Researcher: How does a small helical binder grip a site that mixes aromatic rings with charged side chains and polar backbone? The target is a DUF4440 domain-containing protein from Actinomycetes.

Target sequence: MTTDIERLRRSFEQAELNADTGALQTLLADDFRSIGDQGYLLSKAQWIGKFADFAYLSLDSSDVEVCGYEHAAIVRYVQHSRSTWRGQRMAATTRVSQTWVEQAGGWRLAGIQFSTLDPAEVAG

Starting minibinder, 65 residues: MTEEEWEEIKAEAKKMLAEAEKRFDEAVADPDGDPEEKEELQRLIIFLVLLLNFRLPGILPNYVQ

In silico complex, binder last:
């Protein structure tokens, strides 16, 4: 289970890096929600739809932790991201939590939540 | 950008987000609704959520045009 969830985490990361909306449709639960650092939500359709204007340039994940339960898993990590929104460059350092759930058709990402880390305290 | 400028942008973005979400729900519920308007509202909602979550000073006014 831990190896399977780590493989899914990597698949999700690659799908985001490649803006692979087909892969994201498969990986995300229908009721998926993201929670940004300031508490605002995106739905599955909105998270996937953002790639019309948003692109990740790089994702560098570290300190990955997988906590498995009978039908769920929590993944936590620190991520340095570089991205663009309509050509404007952004960078962030966040602690990320992912909630994976086991459903009839396989494991799905049900939630992802971000908390911003102070760049001065975390080597970028 | 100053904290005062950010607070003004944040307040306006929250108002725009609430209005856009309401209009989007209305457009989804209307079988005669304009599909182009629905798509535009969704892209606006995504943009406002990303702005509010990332606090991206100096990007918004120039980027939305």
């Amino acid at each position: 289970m831990t190896t399977d969830i780590e493989r899914l985490r990597r698949s999700f990361e690659q799908a985001e890096l490649n803006a692979d909306t087909g892969a994201l449709q498969t990986l995300l639960a229908d009721d998926f929600r993201s929670i940004g650092d300031q508490g605002y939500l995106l739905s599955k359709a909105q998270w996937i739809g953002k790639f019309a204007d948003f692109a990740y340039l790089s994702l560098d994940s570290s300190d990955v932790e997988v906590c498995g339960y009978e039908h769920a898993a929590i993944v936590r990590y620190v991520q340095h991201s570089r991205s663009t929104w309509r050509g404007q460059r952004m960078a962030a350092t966040t602690r990320v939590s992912q909630t994976w759930v086991e459903q009839a058709g396989g494991w799905r990402l049900a939630g992802i939540q971000f908390s911003t880390l102070d760049p001065a305290e975390v080597a970028g | 950008m100053t904290e005062e400028e950010w607070e003004e942008i944040k307040a306006e973005a929250k108002k725009m987000l609430a209005e856009a979400e309401k209009r989007f729900d209305e457009a989804v519920a209307d079988p005669d609704g304009d599909p182009e308007e629905k798509e535009e509202l969704q892209r606006l909602i995504i943009f406002l959520v990303l702005l509010l979550n990332f606090r991206l000073p100096g990007i918004l006014p120039n980027y939305v045009q």

Modeller: It has to cover nonpolar surface while compensating any polar groups it takes away from water. The structures and outcomes here are computed rather than measured, with binding estimated from how a model scores the interface.

Researcher: What does Val49Ala do? This valine, on the binder's second helix, rests against target Tyr40 and Leu42.

Modeller: Predicted affinity falls relative to the parent, meaning the best design so far. Alanine only grazes target Tyr40, Leu41 and Leu42, so a methyl group is probably too small for the space. Valine stays.

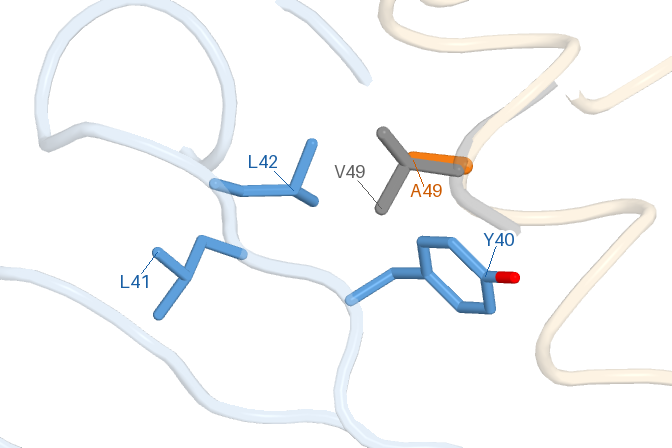
Val49Ala beside target Tyr40, Leu41 and Leu42, with the old side chain gray, the new one orange and target residues blue. Only one of the repeated predictions is pictured each time, with dashes for its possible hydrogen bonds; the text follows the consensus of the predictions, so the two can differ.

Researcher: On the same helix, Gln42 lies against target Gln46 and hydrogen-bonds to it. What about Gln42Asn?

Modeller: Computed binding goes down. Asparagine hardly reaches target Gln46, and binder Ile46 loses contact with target Gly49. The amide, one methylene shorter, seems unable to span the gap.

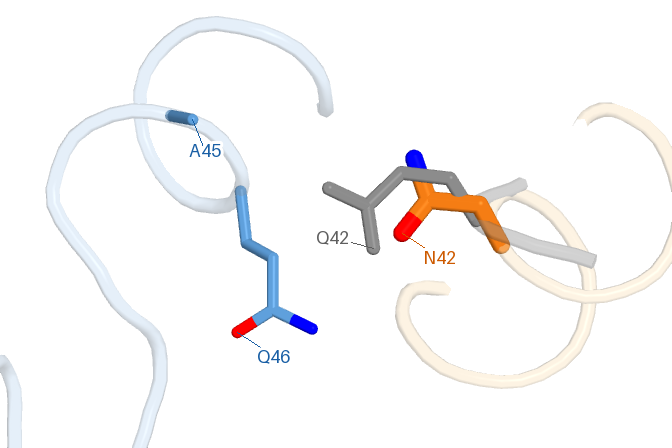
Gln42Asn with target Ala45 and Gln46.

Researcher: And Leu17Tyr, where the first helix meets target Tyr40?

Modeller: That variant is inferior by the score. The tyrosine still touches Tyr40, so the contacts don't explain the loss.

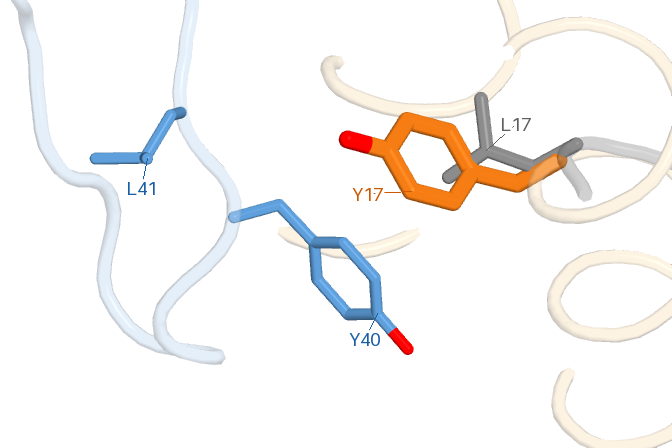
Leu17Tyr near target Tyr40 and Leu41.

Researcher: Leu52 meets that same target ring from the second helix. How does Leu52Ala fare?

Modeller: Predicted binding is far weaker. The binder can't be placed reliably, so there are no new contacts to describe. Leucine's bulk against target Tyr40 may help seat the whole helix.

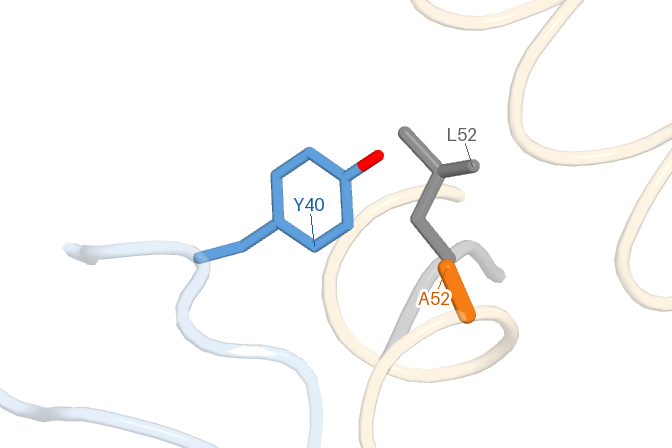
Leu52Ala with target Tyr40.

Researcher: What if Gln42Ile replaces the binder's hydrogen-bonding partner for target Gln46?

Modeller: Predicted affinity falls. Isoleucine finds no lasting partner, and binder Ile46 again loses target Gly49, although binder Leu50 gains target Lys50 and binder Phe54 gains target Phe114. Together with the asparagine variant, this suggests the position needs both reach and a polar tip.

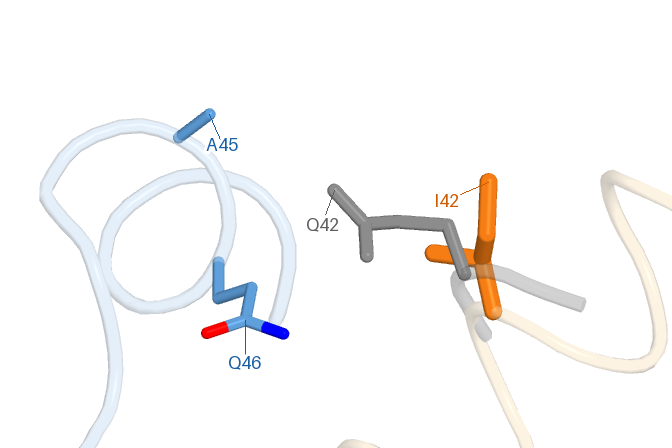
Gln42Ile with target Ala45 and Gln46.

Researcher: Tyr63, on the binder's third helix, leans on target Trp85 and Arg86. What follows from Tyr63Asn?

Modeller: Computed binding is about the same. Asparagine doesn't maintain those contacts, so they appear to contribute little. The starting design remains the parent.

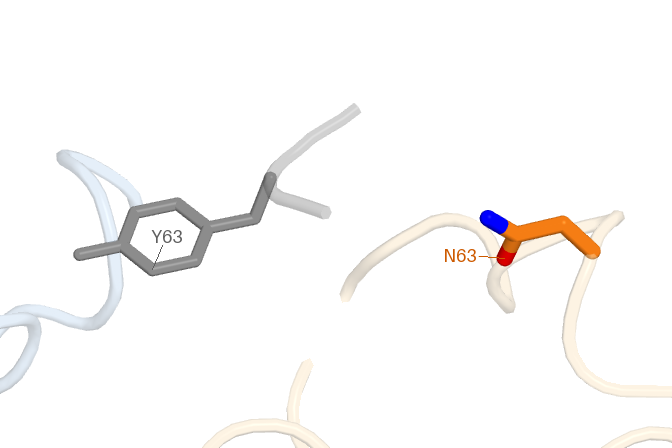
Tyr63Asn, with the old binder laid onto the new pose and no target residue close enough to draw.

Researcher: How about Leu17Ile with Phe47Asp? The leucine touches target Tyr40, and the phenylalanine, on the second helix, touches target Trp85.

Modeller: The pair gives weaker predicted binding. Ile17 lets go of target Tyr40, which binder Lys14 now touches. Asp47 keeps target Trp85 and forms a salt bridge with Arg86, but lies near the target's negative Asp53. Binder Asn53 also loses its hydrogen bond to the Tyr40 backbone. Lost contacts or repulsion could outweigh the salt bridge, but neither mutation is isolated.

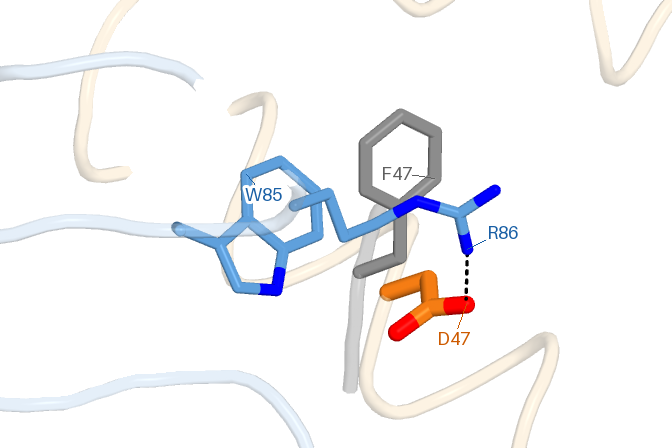
Phe47Asp with target Trp85 and Arg86.

Researcher: That Asn53, on the second helix, contacts target Gly36 and Tyr40 and hydrogen-bonds to the backbone of Gln38 and Tyr40. What does Asn53Glu do?

Modeller: Predicted affinity rises sharply, and this variant becomes the parent. Glutamate hydrogen-bonds to the target backbone at Asp37, Gln38, Gly39 and Tyr40. Its longer side chain probably delivers a carboxylate to a cluster of backbone NH groups, a common way for proteins to hold an anion. Further along the binder, Phe54, Leu56 and Pro57 gain contacts with target Met90, Trp85 and Gln88, respectively.

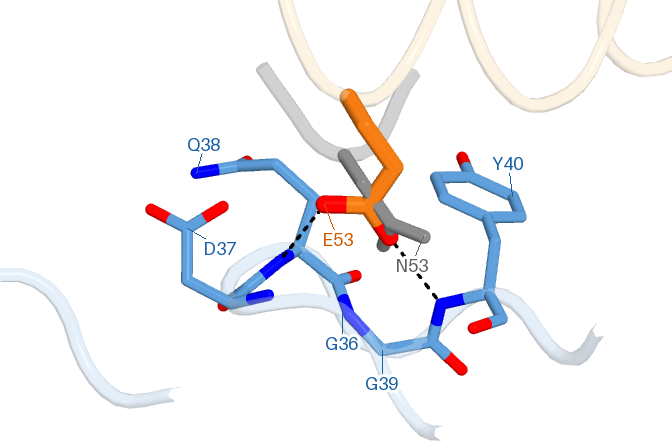
Asn53Glu with target Gly36, Asp37, Gln38, Gly39 and Tyr40.

Researcher: On that parent, what of Lys14Glu with Leu51Ala? Lys14, on the first helix, just brushes target Tyr40, while Leu51, on the second, has no regular target partner.

Modeller: Computed binding goes up, and both mutations are carried forward. Glu14 lies against target Tyr40 and hydrogen-bonds to it, while Ala51 meets target Trp85. Binder Phe47, Leu50 and Phe54 pick up target Arg86, Lys50 and Trp85, respectively, though some contacts go, including Glu53's bond to target Gly39. The new hydrogen bond may help, or the smaller alanine may let the helix settle closer. This variant can't separate them.

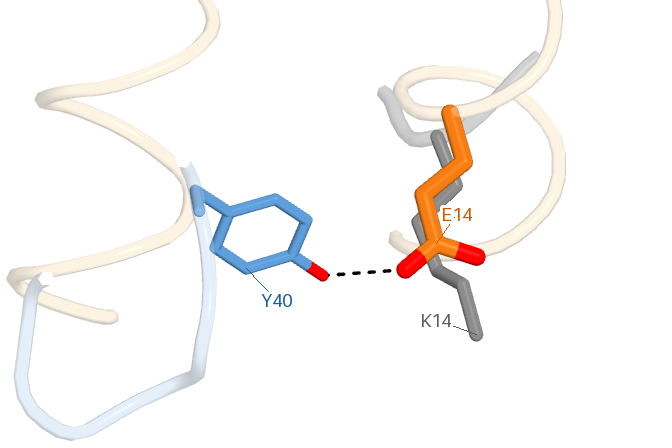
Lys14Glu with target Tyr40.

Researcher: Suppose Glu14Arg replaces that partner for target Tyr40, while Ile59Met changes a binder loop residue touching target Trp85 and Gln88?

Modeller: By the score, the combination is inferior. Arg14 stays against Tyr40 without the hydrogen bond, and Met59 keeps Trp85 but trades Gln88 for target Arg86. Binder Leu56 loses target Met90. Those losses may outweigh new hydrogen bonds from binder Glu53 and Arg55, but either mutation could be responsible.

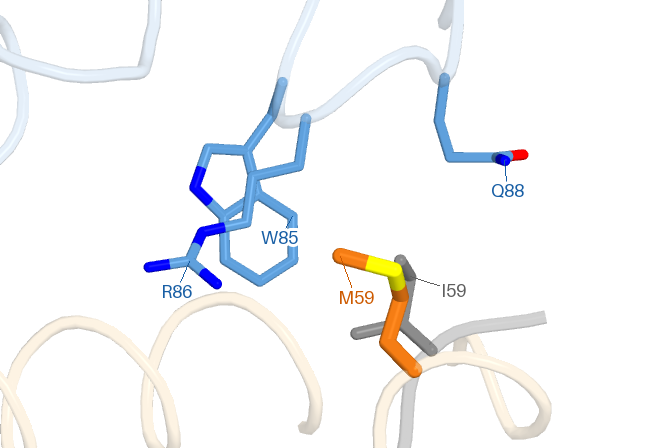
Ile59Met with target Trp85, Arg86 and Gln88.

Researcher: Glu21, on the first helix, has no persistent contact with the target. What happens with Glu21Gln?

Modeller: Predicted affinity is essentially unchanged, and the parent stays. Glutamine skims target Gln46, while binder Val49 loses contact with target Tyr40. The position seems too peripheral for its charge to matter much.

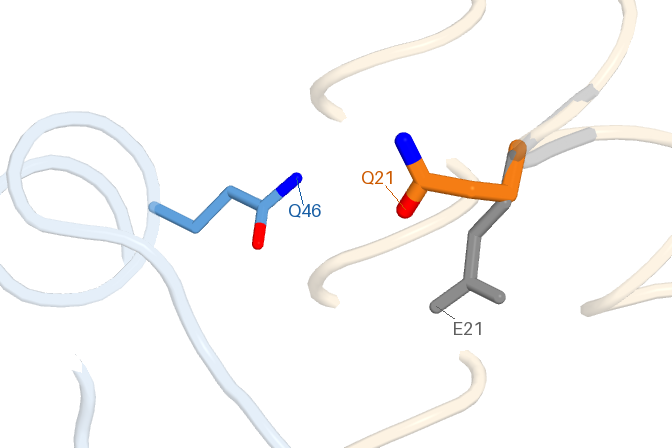
Glu21Gln near target Gln46.

Researcher: And Glu21Gln together with Phe24Tyr, on the same helix? Neither original residue engages the target consistently.

Modeller: Computed binding holds about level, so neither is kept. Gln21 again brushes target Gln46, and tyrosine's added hydroxyl finds no lasting partner on the target.

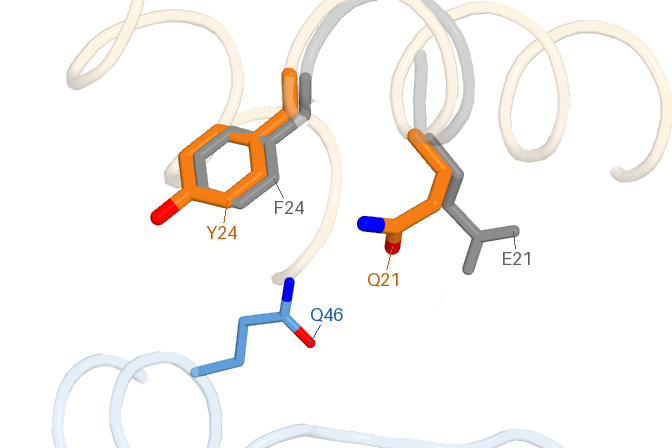
Glu21Gln and Phe24Tyr with target Gln46.

Researcher: What about Gln42Leu with Glu53Phe? In the parent, Gln42 hydrogen-bonds to target Gln46, and Glu53 to the backbone of target Gly36, Asp37, Gln38 and Tyr40.

Modeller: Predicted binding is much weaker. Leu42 still touches Gln46, and Phe53 meets target Gly36 and Phe114, but neither side chain can form those hydrogen bonds. The binder shifts, with its Ala51 and Phe54 leaving target Trp85. Losing the carboxylate is a plausible main cause, given Asn53Glu, although the other replacements of Gln42 also lower predicted affinity.

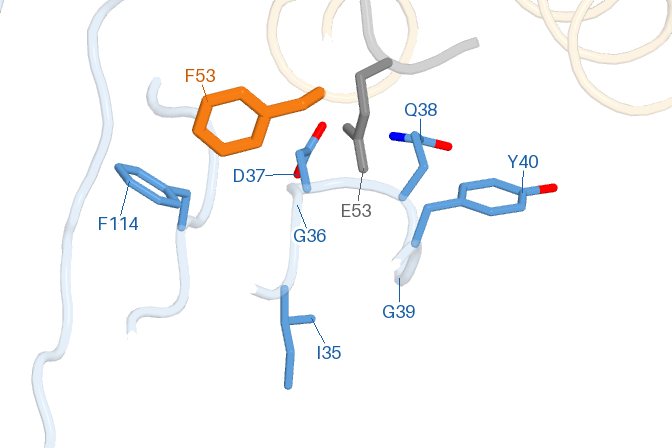
Glu53Phe with target Ile35 through Tyr40 and Phe114.

Researcher: How does Phe24Tyr fare alone, starting from a binder ring with no firm hold on the target?

Modeller: It roughly ties with the parent by the score and isn't adopted. The tyrosine doesn't engage either, consistent with a position outside the interface.

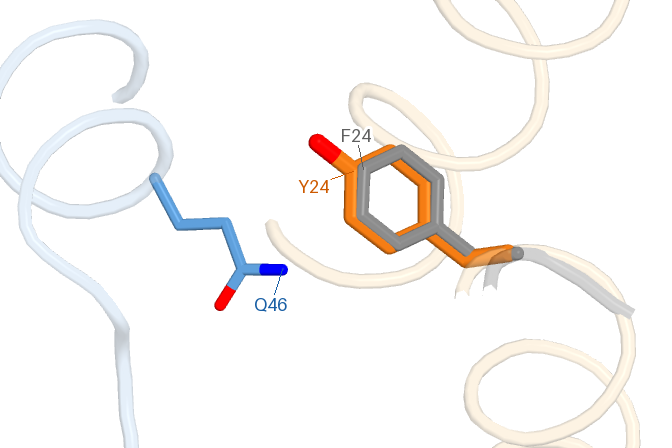
Phe24Tyr with target Gln46.

Researcher: Glu14Gln swaps an acid for an amide where the binder hydrogen-bonds to target Tyr40. What is the result?

Modeller: Predicted affinity falls. Glutamine keeps both the contact and the hydrogen bond, though binder Leu56 loses target Met90. A carboxylate may accept a hydrogen bond from the tyrosine hydroxyl more strongly. That would fit the lysine and arginine variants too, but the contacts alone don't establish it.

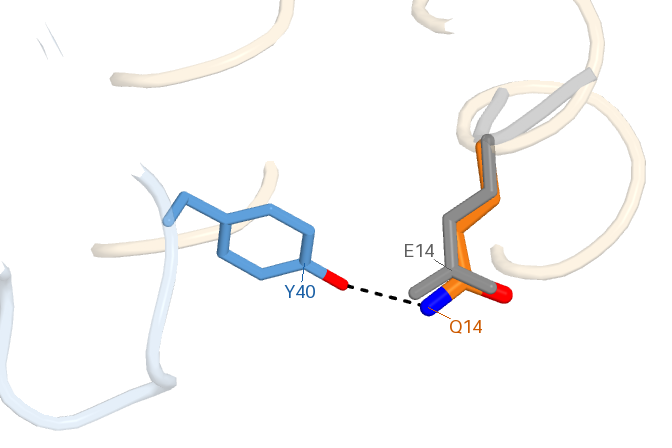
Glu14Gln with target Tyr40.

Researcher: What of Leu52Ile with Phe54Met, both on the second helix? Leu52 touches target Tyr40, and binder Phe54 touches Trp85, Met90 and the target's own Phe54.

Modeller: Computed binding goes down steeply. Ile52 keeps Tyr40 and adds target Gln38, while Met54 keeps target Phe54 and Met90 but loses Trp85. Binder Ala51 and Phe47 also lose target Trp85 and Arg86, respectively. Isoleucine's branching near the backbone may disturb the helix, or the missing ring may loosen the fit around Trp85. Their shares are unknown.

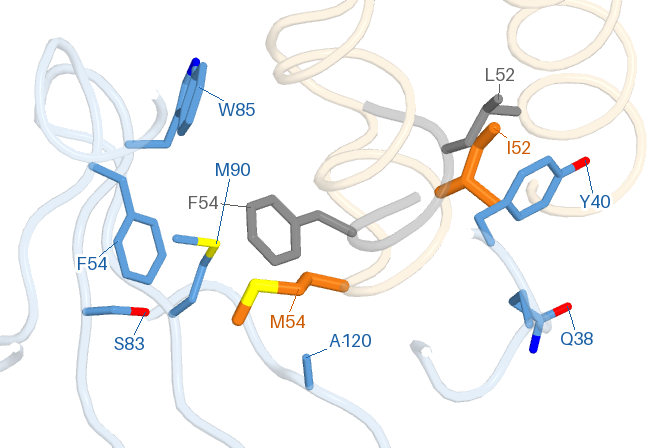
Leu52Ile and Phe54Met among target residues including Gln38, Tyr40, Phe54, Trp85 and Met90.

Researcher: And Leu50Asn with Leu52Phe, on that same helix? Leu50 rests against target Lys50 and Trp85, and Leu52 against target Tyr40.

Modeller: This variant is far inferior by the score. Its placement is too uncertain for contacts to be read. Asparagine is polar and a poor helix former, and phenylalanine may crowd target Tyr40, so either could contribute.

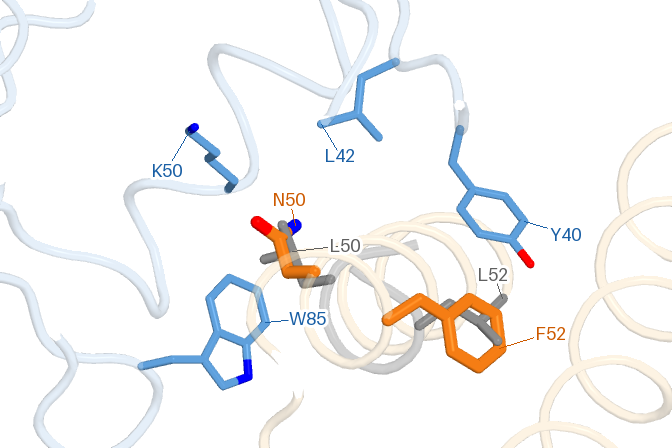
Leu50Asn and Leu52Phe with target Tyr40, Leu42, Lys50 and Trp85.

Researcher: Which design is best overall?

Modeller: The one carrying Lys14Glu, Leu51Ala and Asn53Glu. Its predicted binding is far stronger than the starting design's, and its interface is modelled with confidence.

Final sequence: MTEEEWEEIKAEAEKMLAEAEKRFDEAVADPDGDPEEKEELQRLIIFLVLALEFRLPGILPNYVQ

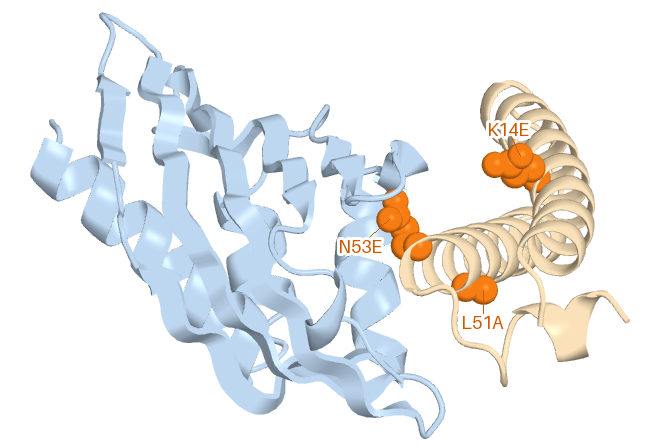
The final complex, with the target pale blue, the binder pale orange and side chains that differ from the start as orange spheres.

Researcher: So what does this target want from a binder?

Modeller: The predictions most clearly favor glutamate at binder position 53, hydrogen-bonding to the target backbone between Gly36 and Tyr40 despite the nearby negative Asp37. Around target Tyr40, they favor glutamate at binder position 14 and the aliphatic Leu17, Val49 and Leu52. Binder Gln42 supplies a long polar side chain for target Gln46.

Target Trp85 is covered by the binder's nonpolar Phe47, Leu50, Ala51, Phe54, Leu56 and Ile59, though no variant isolates their individual contributions. Binder positions 21, 24 and 63 tolerate the substitutions tried.

The predictions argue against shrinking binder Val49 or Leu52, putting tyrosine at 17, shortening Gln42 or making it nonpolar, and removing the negative charge at 14. Paired mutations also suggest caution about an aromatic ring at 53, a differently shaped side chain at 52, polar residues at 47 or 50, and losing the ring at 54.